User: The target is a bacterial aminoglycoside nucleotidyltransferase, an enzyme that inactivates aminoglycoside antibiotics.

Its sequence is: MKSEDVLQIVTWLERAEIPVWLDGGWGVDALLSQQTRSHSDLDLVVRLEDAGQIEQTLAIYQFAIILNELPTRFVMKDANCRSVDFHTVQQDSSGQLIQVLQDGSPFHYPQDSLAGQGRIDSNVISCITPEAQMLCHTGYNPQAKDIHDVRLLQQYFNLPLPEEYVGVVTGSE

The starting design, a 71-residue minibinder, is: QEPRDAFSAEDNRKLERLVRAMARALAAGDGGEYRKLRHVLRLYLGEYTRAATEASPVYRRMRGEIEEFLR

The predicted pose of the binder on its target:
């Protein structure tokens, strides 16, 4: 997935009046205003209520649903193997932002998680916040890309490391 | 505000459902789902006293998996 693919997909959705927020590896790089590594796919946070309109909009550009795990998420892919993983969000009865996980459990996003702003190739793009990114990087078995992203999030945004990354990010081992 | 001092039957069913969902996410290689469920599990167990958690029949039966998931 190249930066111009990200911009094209986001532009198509925004022109259809569908708000989107960069998540995942592209979301981290956008918050840093530079591409720090390669990314195979694009992760977007979107409103659950927009899932049908997202499908209709991207079908014009030859994307099709290849995975449907609603209400949690869905994946669309085009003929050129460009893959977009859509993570849905909604408000619960108290107005908190949640993603409903596969077991029905609500994952609560931190307050103001949709207020992030970043840049891809000098274009301003909405993102999840650095705090939301760090929370989503807490993991049982961090991979090299996770360690890379967590190091940058800590250094650039002065965020505390999740416990499982202490010692690993410092590079002493 | 205060940690709960016992797991109800419904509480135990929620704990088991959550642990099984984590096992499925791990087996499927769904790292994103696994990480979010791990966060939910931490918060859920944090609602109870340590004594309540240790007394839960589900926690006792699934301790190995839960401790591995939260390591």
């Amino acid at each position: 997935m190249k930066s111009e693919d990200v911009l094209q997909i986001v532009t198509w959705l925004e022109r259809a009046e569908i708000p989107v927020w960069l998540d995942g590896g592209w979301g981290v790089d956008a918050l840093l205003s530079q591409q720090t590594r390669s990314h195979s796919d694009l992760d977007l946070v979107v409103r659950l209520e927009d899932a049908g309109q997202i499908e209709q909009t991207l079908a014009i550009y030859q994307f099709a649903i290849i995975l449907n795990e609603l209400p949690t998420r869905f994946v669309m892919k085009d003929a050129n193997c460009r893959s977009v993983d859509f993570h849905t969000v909604q408000q619960d009865s108290s107005g908190q932002l949640i993603q409903v996980l596969q077991d029905g459990s609500p994952f609560h996003y931190p307050q103001d998680s949709l207020a992030g702003q970043g840049r891809i190739d000098s274009n301003v793009i909405s993102c999840i916040t650095p705090e939301a990114q760090m929370l989503c990087h807490t993991g049982y078995n961090p991979q090299a890309k996770d360690i890379h992203d967590v190091r940058l999030l800590q250094q650039y945004f002065n965020l505390p490391l999740p416990e499982e990354y202490v010692g690993v990010v410092t590079g002493s081992e | 505000q205060e940690p709960r001092d016992a797991f109800s039957a419904e509480d135990n069913r929620k704990l088991e459902r959550l642990v099984r969902a984590m096992a499925r996410a791990l087996a499927a290689g769904d790292g994103g789902e696994y990480r979010k469920l791990r966060h939910v599990l931490r918060l859920y167990l944090g609602e109870y006293t340590r004594a309540a958690t240790e007394a839960s029949p589900v926690y006792r039966r699934m301790r190995g998996e839960i401790e591995e998931f939260l390591r």

What is the site like?

Expert: It spans strands, loops and helices. The target offers nonpolar surface at Leu101, Phe107, Leu135 and Tyr140, amid acidic residues such as Asp103, Asp146 and Glu164. The binder meets it mainly through helix 2. All structures and outcomes here are computed, and none is measured. Each step is compared with the incumbent, the best design so far.

User: Binder His39, in helix 2, rests against target Phe107 and Leu135. What does His39Leu do?

Expert: The variant is predicted to bind more weakly, so His39 stays. No reliable bound arrangement emerges. Although the neighbors are nonpolar, the flat histidine ring may fit them better than a branched side chain.

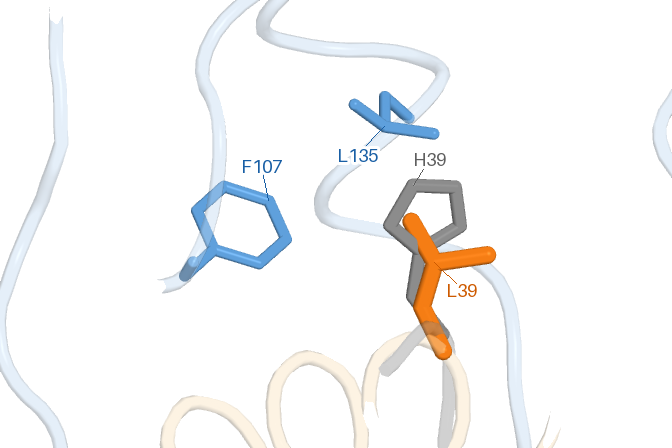
His39Leu beside target Phe107 and Leu135, with the old side chain gray, the new one orange and target residues blue. These views use one predicted model apiece and draw its polar contacts as dashes; only those that persist from model to model count as bonds in the text.

User: Binder Leu37, on the same helix, touches target Leu101. How about Leu37Phe?

Expert: The replacement is computed to be unfavorable and is dropped. The binder's placement becomes uncertain, perhaps because the ring is too bulky for the space beside Leu101.

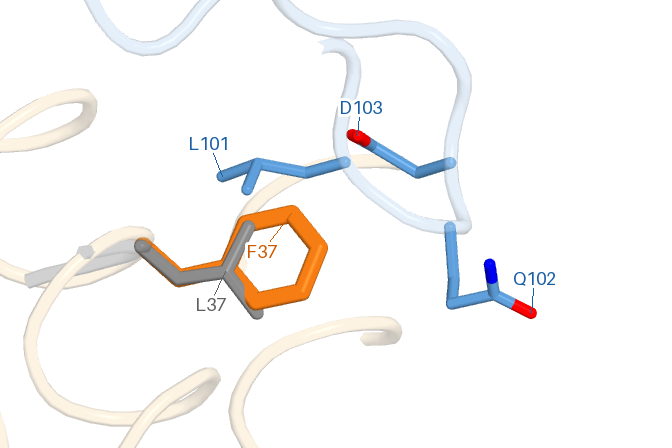
Leu37Phe near target Leu101, Gln102 and Asp103.

User: Binder Lys36, in helix 2, hydrogen-bonds to target Gln99 and Tyr109 and lies along Leu101 and Phe107. What about Lys36Arg?

Expert: It is predicted to destabilize the complex greatly, and lysine stays. There is no dependable geometry to inspect. Since the charge is preserved, shape is the likely issue: the broad guanidinium group may not fit where lysine's small amine does.

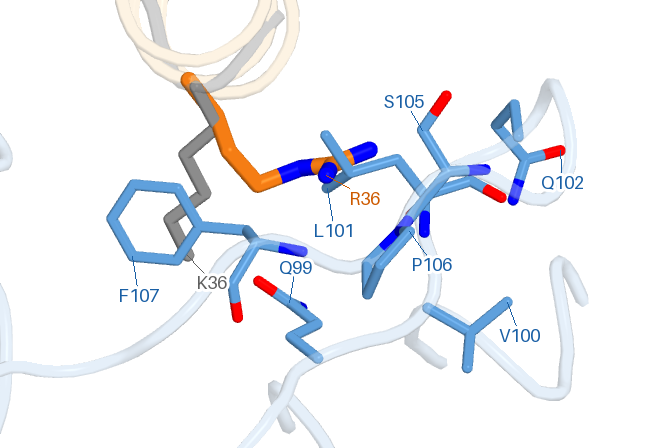
Lys36Arg, laid onto the earlier design's pose, with target Gln99, Leu101 and Phe107.

User: Binder Gly32, in helix 2, has no lasting contact with the target. What happens with Gly32Arg?

Expert: This design is predicted to bind far more tightly and becomes the incumbent. Arg32 forms a salt bridge with target Asp23 and leans on His87. The long, positive side chain probably helps by reaching an acidic patch that glycine leaves unused.

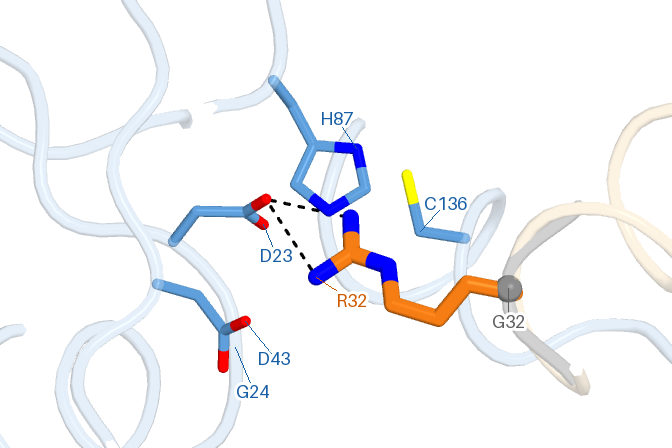
Gly32Arg with target Asp23, Asp43 and His87.

User: Binder Leu18, in helix 1, only grazes target Asp103 and Ser105. And Leu18Arg?

Expert: The predicted effect is strongly negative, so Leu18 remains. The variant cannot be placed with confidence, and such faint contacts do not explain the loss. Leucine may support the binder's own helix packing, where a charge would be costly.

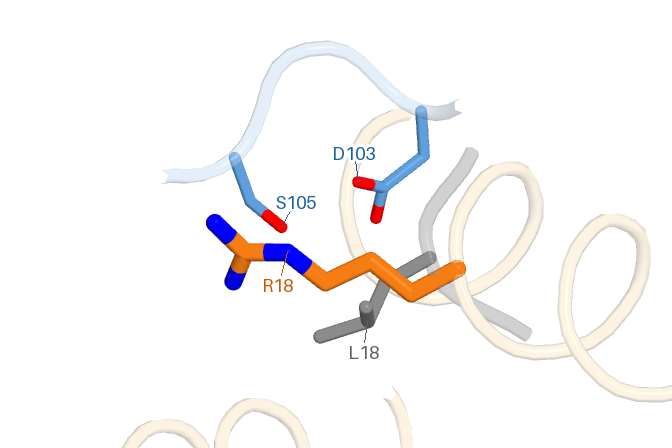
Leu18Arg near target Asp103 and Ser105.

User: Binder Arg71, at the chain's end, brushes target Tyr140. What does Arg71Leu give?

Expert: Predicted binding is essentially unchanged, and the incumbent stands. Leu71 makes no persistent target contact, suggesting that this terminus contributes little.

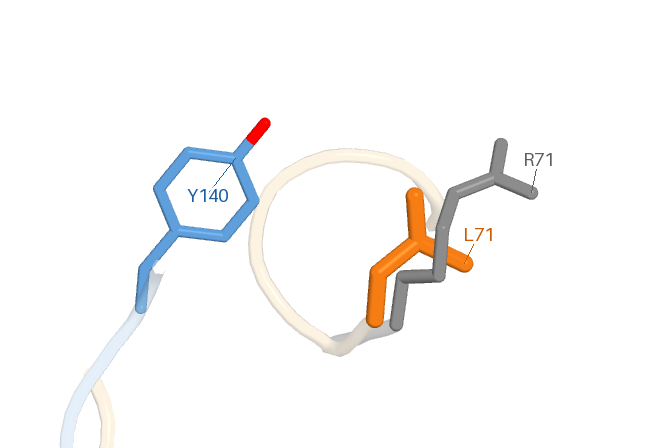
Arg71Leu with target Tyr140.

User: Binder Arg35, in helix 2, sits against target Thr138 and Gly139 and forms a salt bridge with Asp146. How does Arg35Phe fare?

Expert: The modelled interface deteriorates, so arginine is retained. Phe35 touches target Thr138 and Glu164, but the salt bridge is gone. A wholly nonpolar ring probably suits these polar, acidic surroundings poorly.

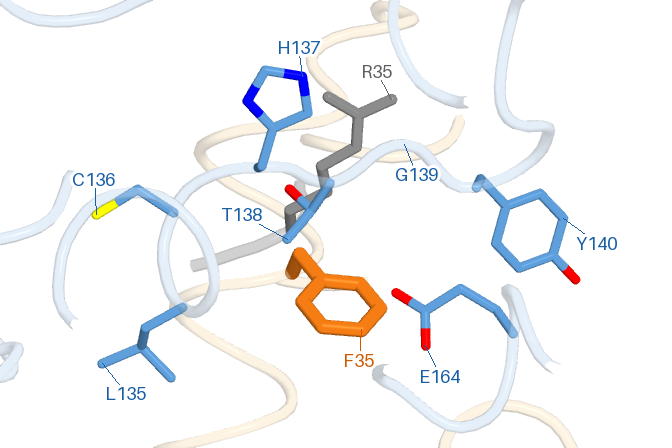
Arg35Phe among target Thr138, Gly139 and Glu164.

User: Binder Val40, in helix 2, lightly touches target Leu101, Ser105, Pro106 and Phe107. What about Val40Tyr?

Expert: It is predicted to bind more weakly and is not kept. Tyr40 settles against target Ser105 and Pro106, and binder Arg32 gains a hydrogen bond to target His87. These added contacts do not explain the result; accommodating the large ring may strain the fit.

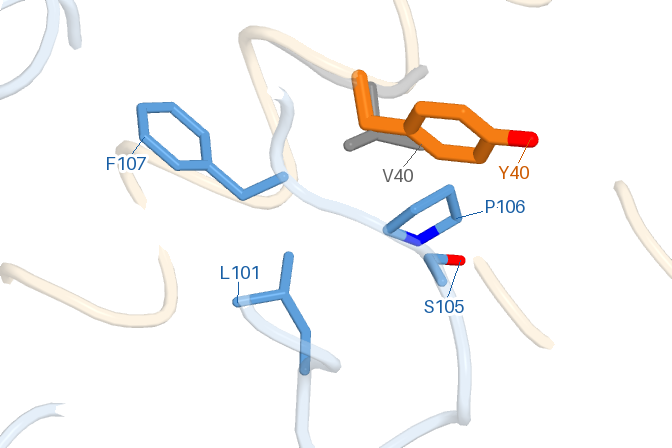
Val40Tyr beside target Leu101, Ser105, Pro106 and Phe107.

User: Back at binder Leu18, which skims target Asp103 and Ser105, what does Leu18Met do?

Expert: The predicted effect is neutral, and leucine stays. Met18 makes the same faint contacts, while binder Val40 now rests on target Phe107. Set beside the arginine result, this suggests that the position needs nonpolar character more than an exact shape.

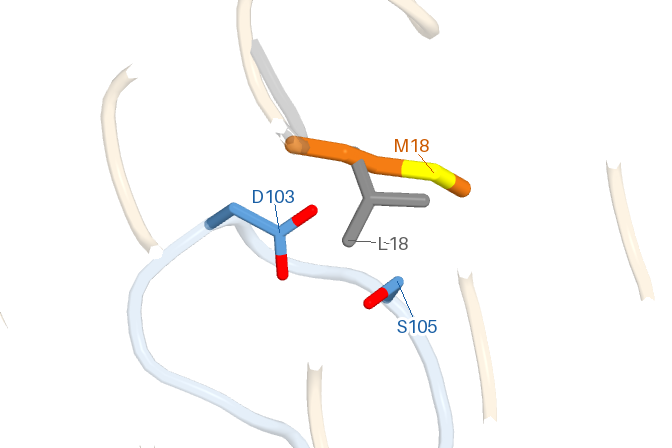
Leu18Met near target Asp103 and Ser105.

User: Binder Arg32 pairs with target Asp23 and lies against His87. What follows from Arg32Thr?

Expert: This step is computed to be unfavorable, so Arg32 is kept. Thr32 still touches His87 but has no salt bridge, which points to charge pairing as an important part of arginine's contribution.

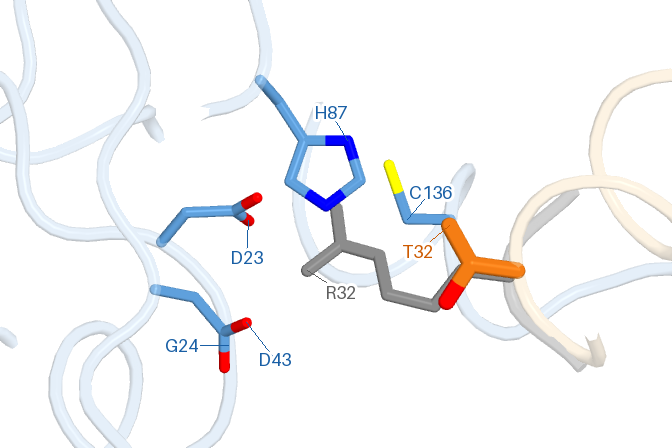
Arg32Thr with target Asp23, Asp43 and His87.

User: What about Val40Ala, where the binder's valine sits by target Leu101, Ser105, Pro106 and Phe107?

Expert: The modelled interface deteriorates sharply, and valine remains. No trustworthy binding position is found. Alanine may leave a gap, so valine could matter more than its light contacts imply.

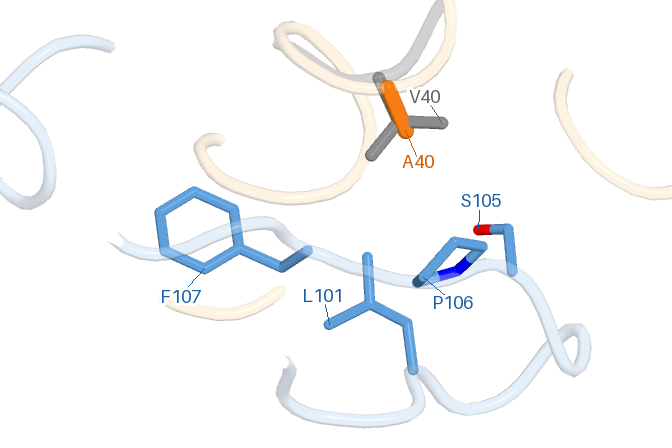
Val40Ala beside target Leu101, Ser105, Pro106 and Phe107.

User: Binder Lys36 runs along target Leu101 and Phe107 and hydrogen-bonds to Gln99 and Tyr109. How does Lys36Ser do?

Expert: It is predicted to bind far more weakly and is discarded. Its docking is uncertain, but serine is presumably too short to reach those polar partners or cover the nonpolar surface. Together with the arginine variant, this suggests a need for both lysine's length and its compact tip.

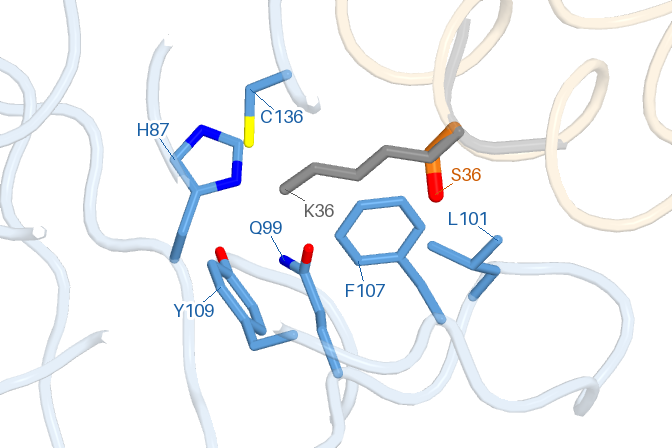
Lys36Ser, laid onto the earlier design's pose, with target Gln99, Leu101, Phe107 and Tyr109.

User: Binder Tyr34, in helix 2, rests on target Tyr140. What is the effect of Tyr34Phe?

Expert: It is predicted to stabilize the complex, and Phe34 joins Arg32 in the incumbent. The ring still meets Tyr140. Binder Glu68 now also presses against that residue, and binder Arg35 against target His137. Removing the hydroxyl may let this region settle more snugly.

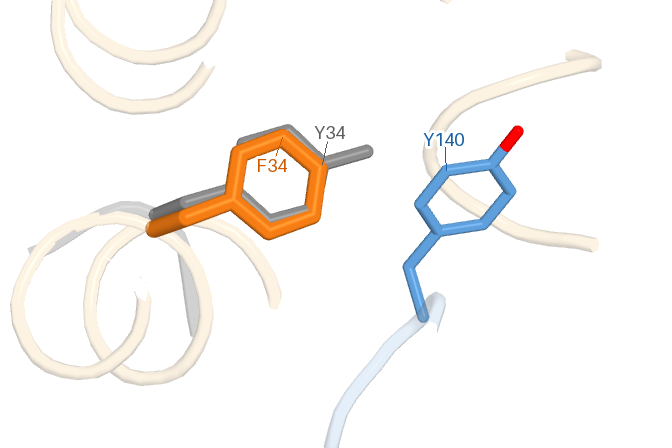
Tyr34Phe with target Tyr140.

User: And Val40Leu, at the binder's light contact with target Leu101, Ser105, Pro106 and Phe107?

Expert: The replacement is computed to be highly unfavorable, leaving the incumbent in place. The bound geometry is too uncertain to assign contacts. With alanine, leucine and tyrosine all faring worse, the position appears to need valine's particular size and branching.

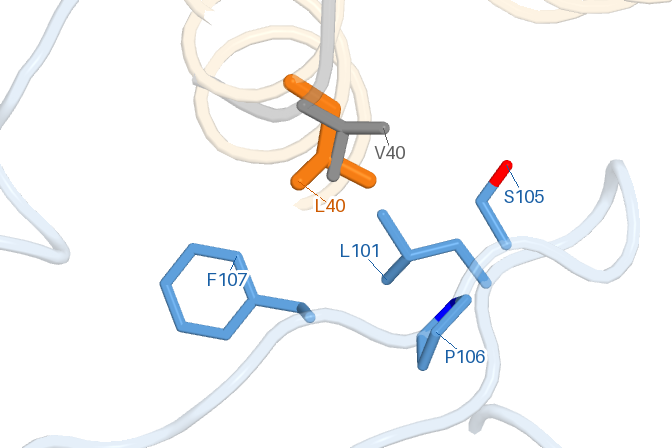
Val40Leu beside target Leu101, Ser105, Pro106 and Phe107.

User: Binder Arg35 now touches target His137, Thr138 and Gly139 and pairs with Asp146. What does Arg35His do?

Expert: Predicted binding is about the same, so Arg35 stays. His35 lies against target Thr138, Gly139 and Tyr140, without the salt bridge. Binder Lys36 loses its hydrogen bond to target Tyr109, and binder Arg38 its contact with target Gly139. The contacts do not explain why this costs so little. Given the phenylalanine result, polarity may matter more here than the salt bridge itself.

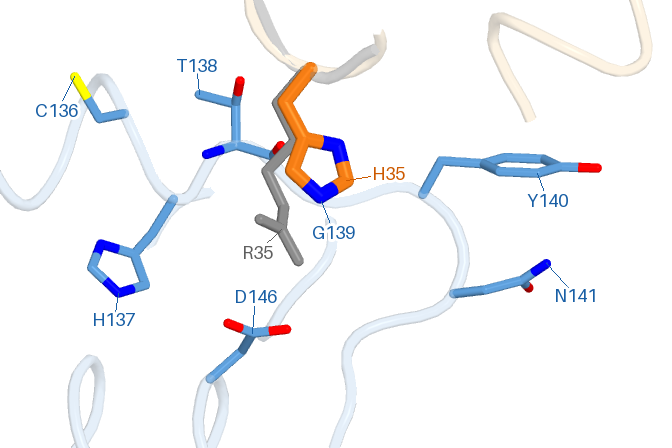
Arg35His among target Thr138, Gly139, Tyr140 and Asp146.

User: Binder Tyr44, in helix 2, has no consistent target contact. How about Tyr44Arg?

Expert: The modelled interface improves, and Arg44 is carried into the incumbent. It only grazes target Ser105, too little to account for the gain. One possibility is longer-range attraction to the acidic target surface, including Asp103.

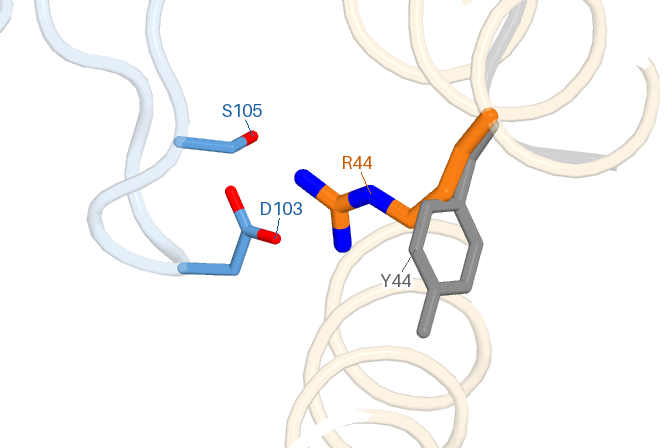
Tyr44Arg near target Asp103 and Ser105.

User: In this incumbent, binder Arg32 forms salt bridges with target Asp23 and Asp43 and touches His87. What does Arg32Thr do here?

Expert: The predicted effect is again negative, and arginine stays. Thr32 keeps the His87 contact but loses the salt bridges. Binder Arg17 gains a hydrogen bond to the backbone of target Asp103, which apparently does not compensate.

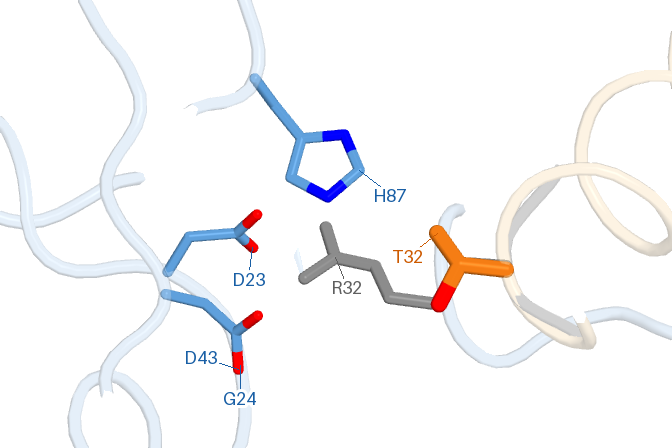
Arg32Thr with target Asp23, Gly24, Asp43 and His87.

User: Which design is best overall?

Expert: The one carrying Gly32Arg, Tyr34Phe and Tyr44Arg. It is predicted to bind far more tightly than the start, and its interface is modelled with confidence.

Its sequence is: QEPRDAFSAEDNRKLERLVRAMARALAAGDGREFRKLRHVLRLRLGEYTRAATEASPVYRRMRGEIEEFLR

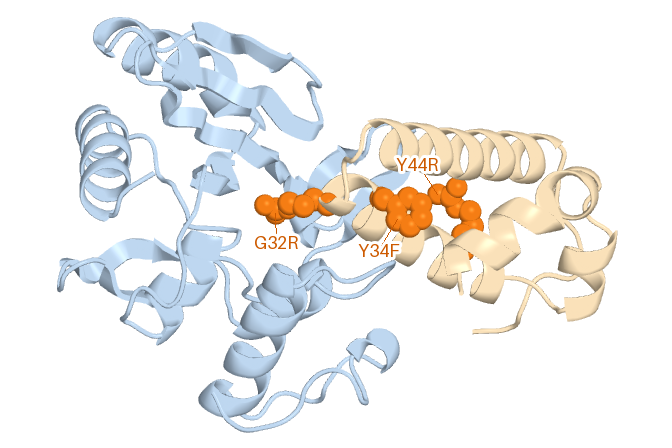
The whole final complex, with the target pale blue, the binder pale orange and side chains that differ from the start as orange spheres.

User: What does this target want from a binder?

Expert: The predictions favor an interface carried by helix 2, combining positive charge with closely fitted packing. They favor arginine at binder position 32, reaching target Asp23 and Asp43, and lysine at 36, crossing target Leu101 and Phe107 toward Gln99 and Tyr109. Phenylalanine suits position 34, against target Tyr140. Position 35 accepts polar arginine or histidine, and arginine is preferred to tyrosine at 44.

Binder Leu37, His39 and Val40 are best retained, and position 18 kept nonpolar. Binder Asp30, Glu33 and Glu68 also contact target Arg73, Gln102 and Tyr140, respectively, though no replacement tests them.

The predictions argue against threonine or glycine at 32, phenylalanine at 35 or 37, leucine at 39 and arginine at 18. They also warn against resizing Lys36 or Val40, where even conservative replacements carry large computed penalties.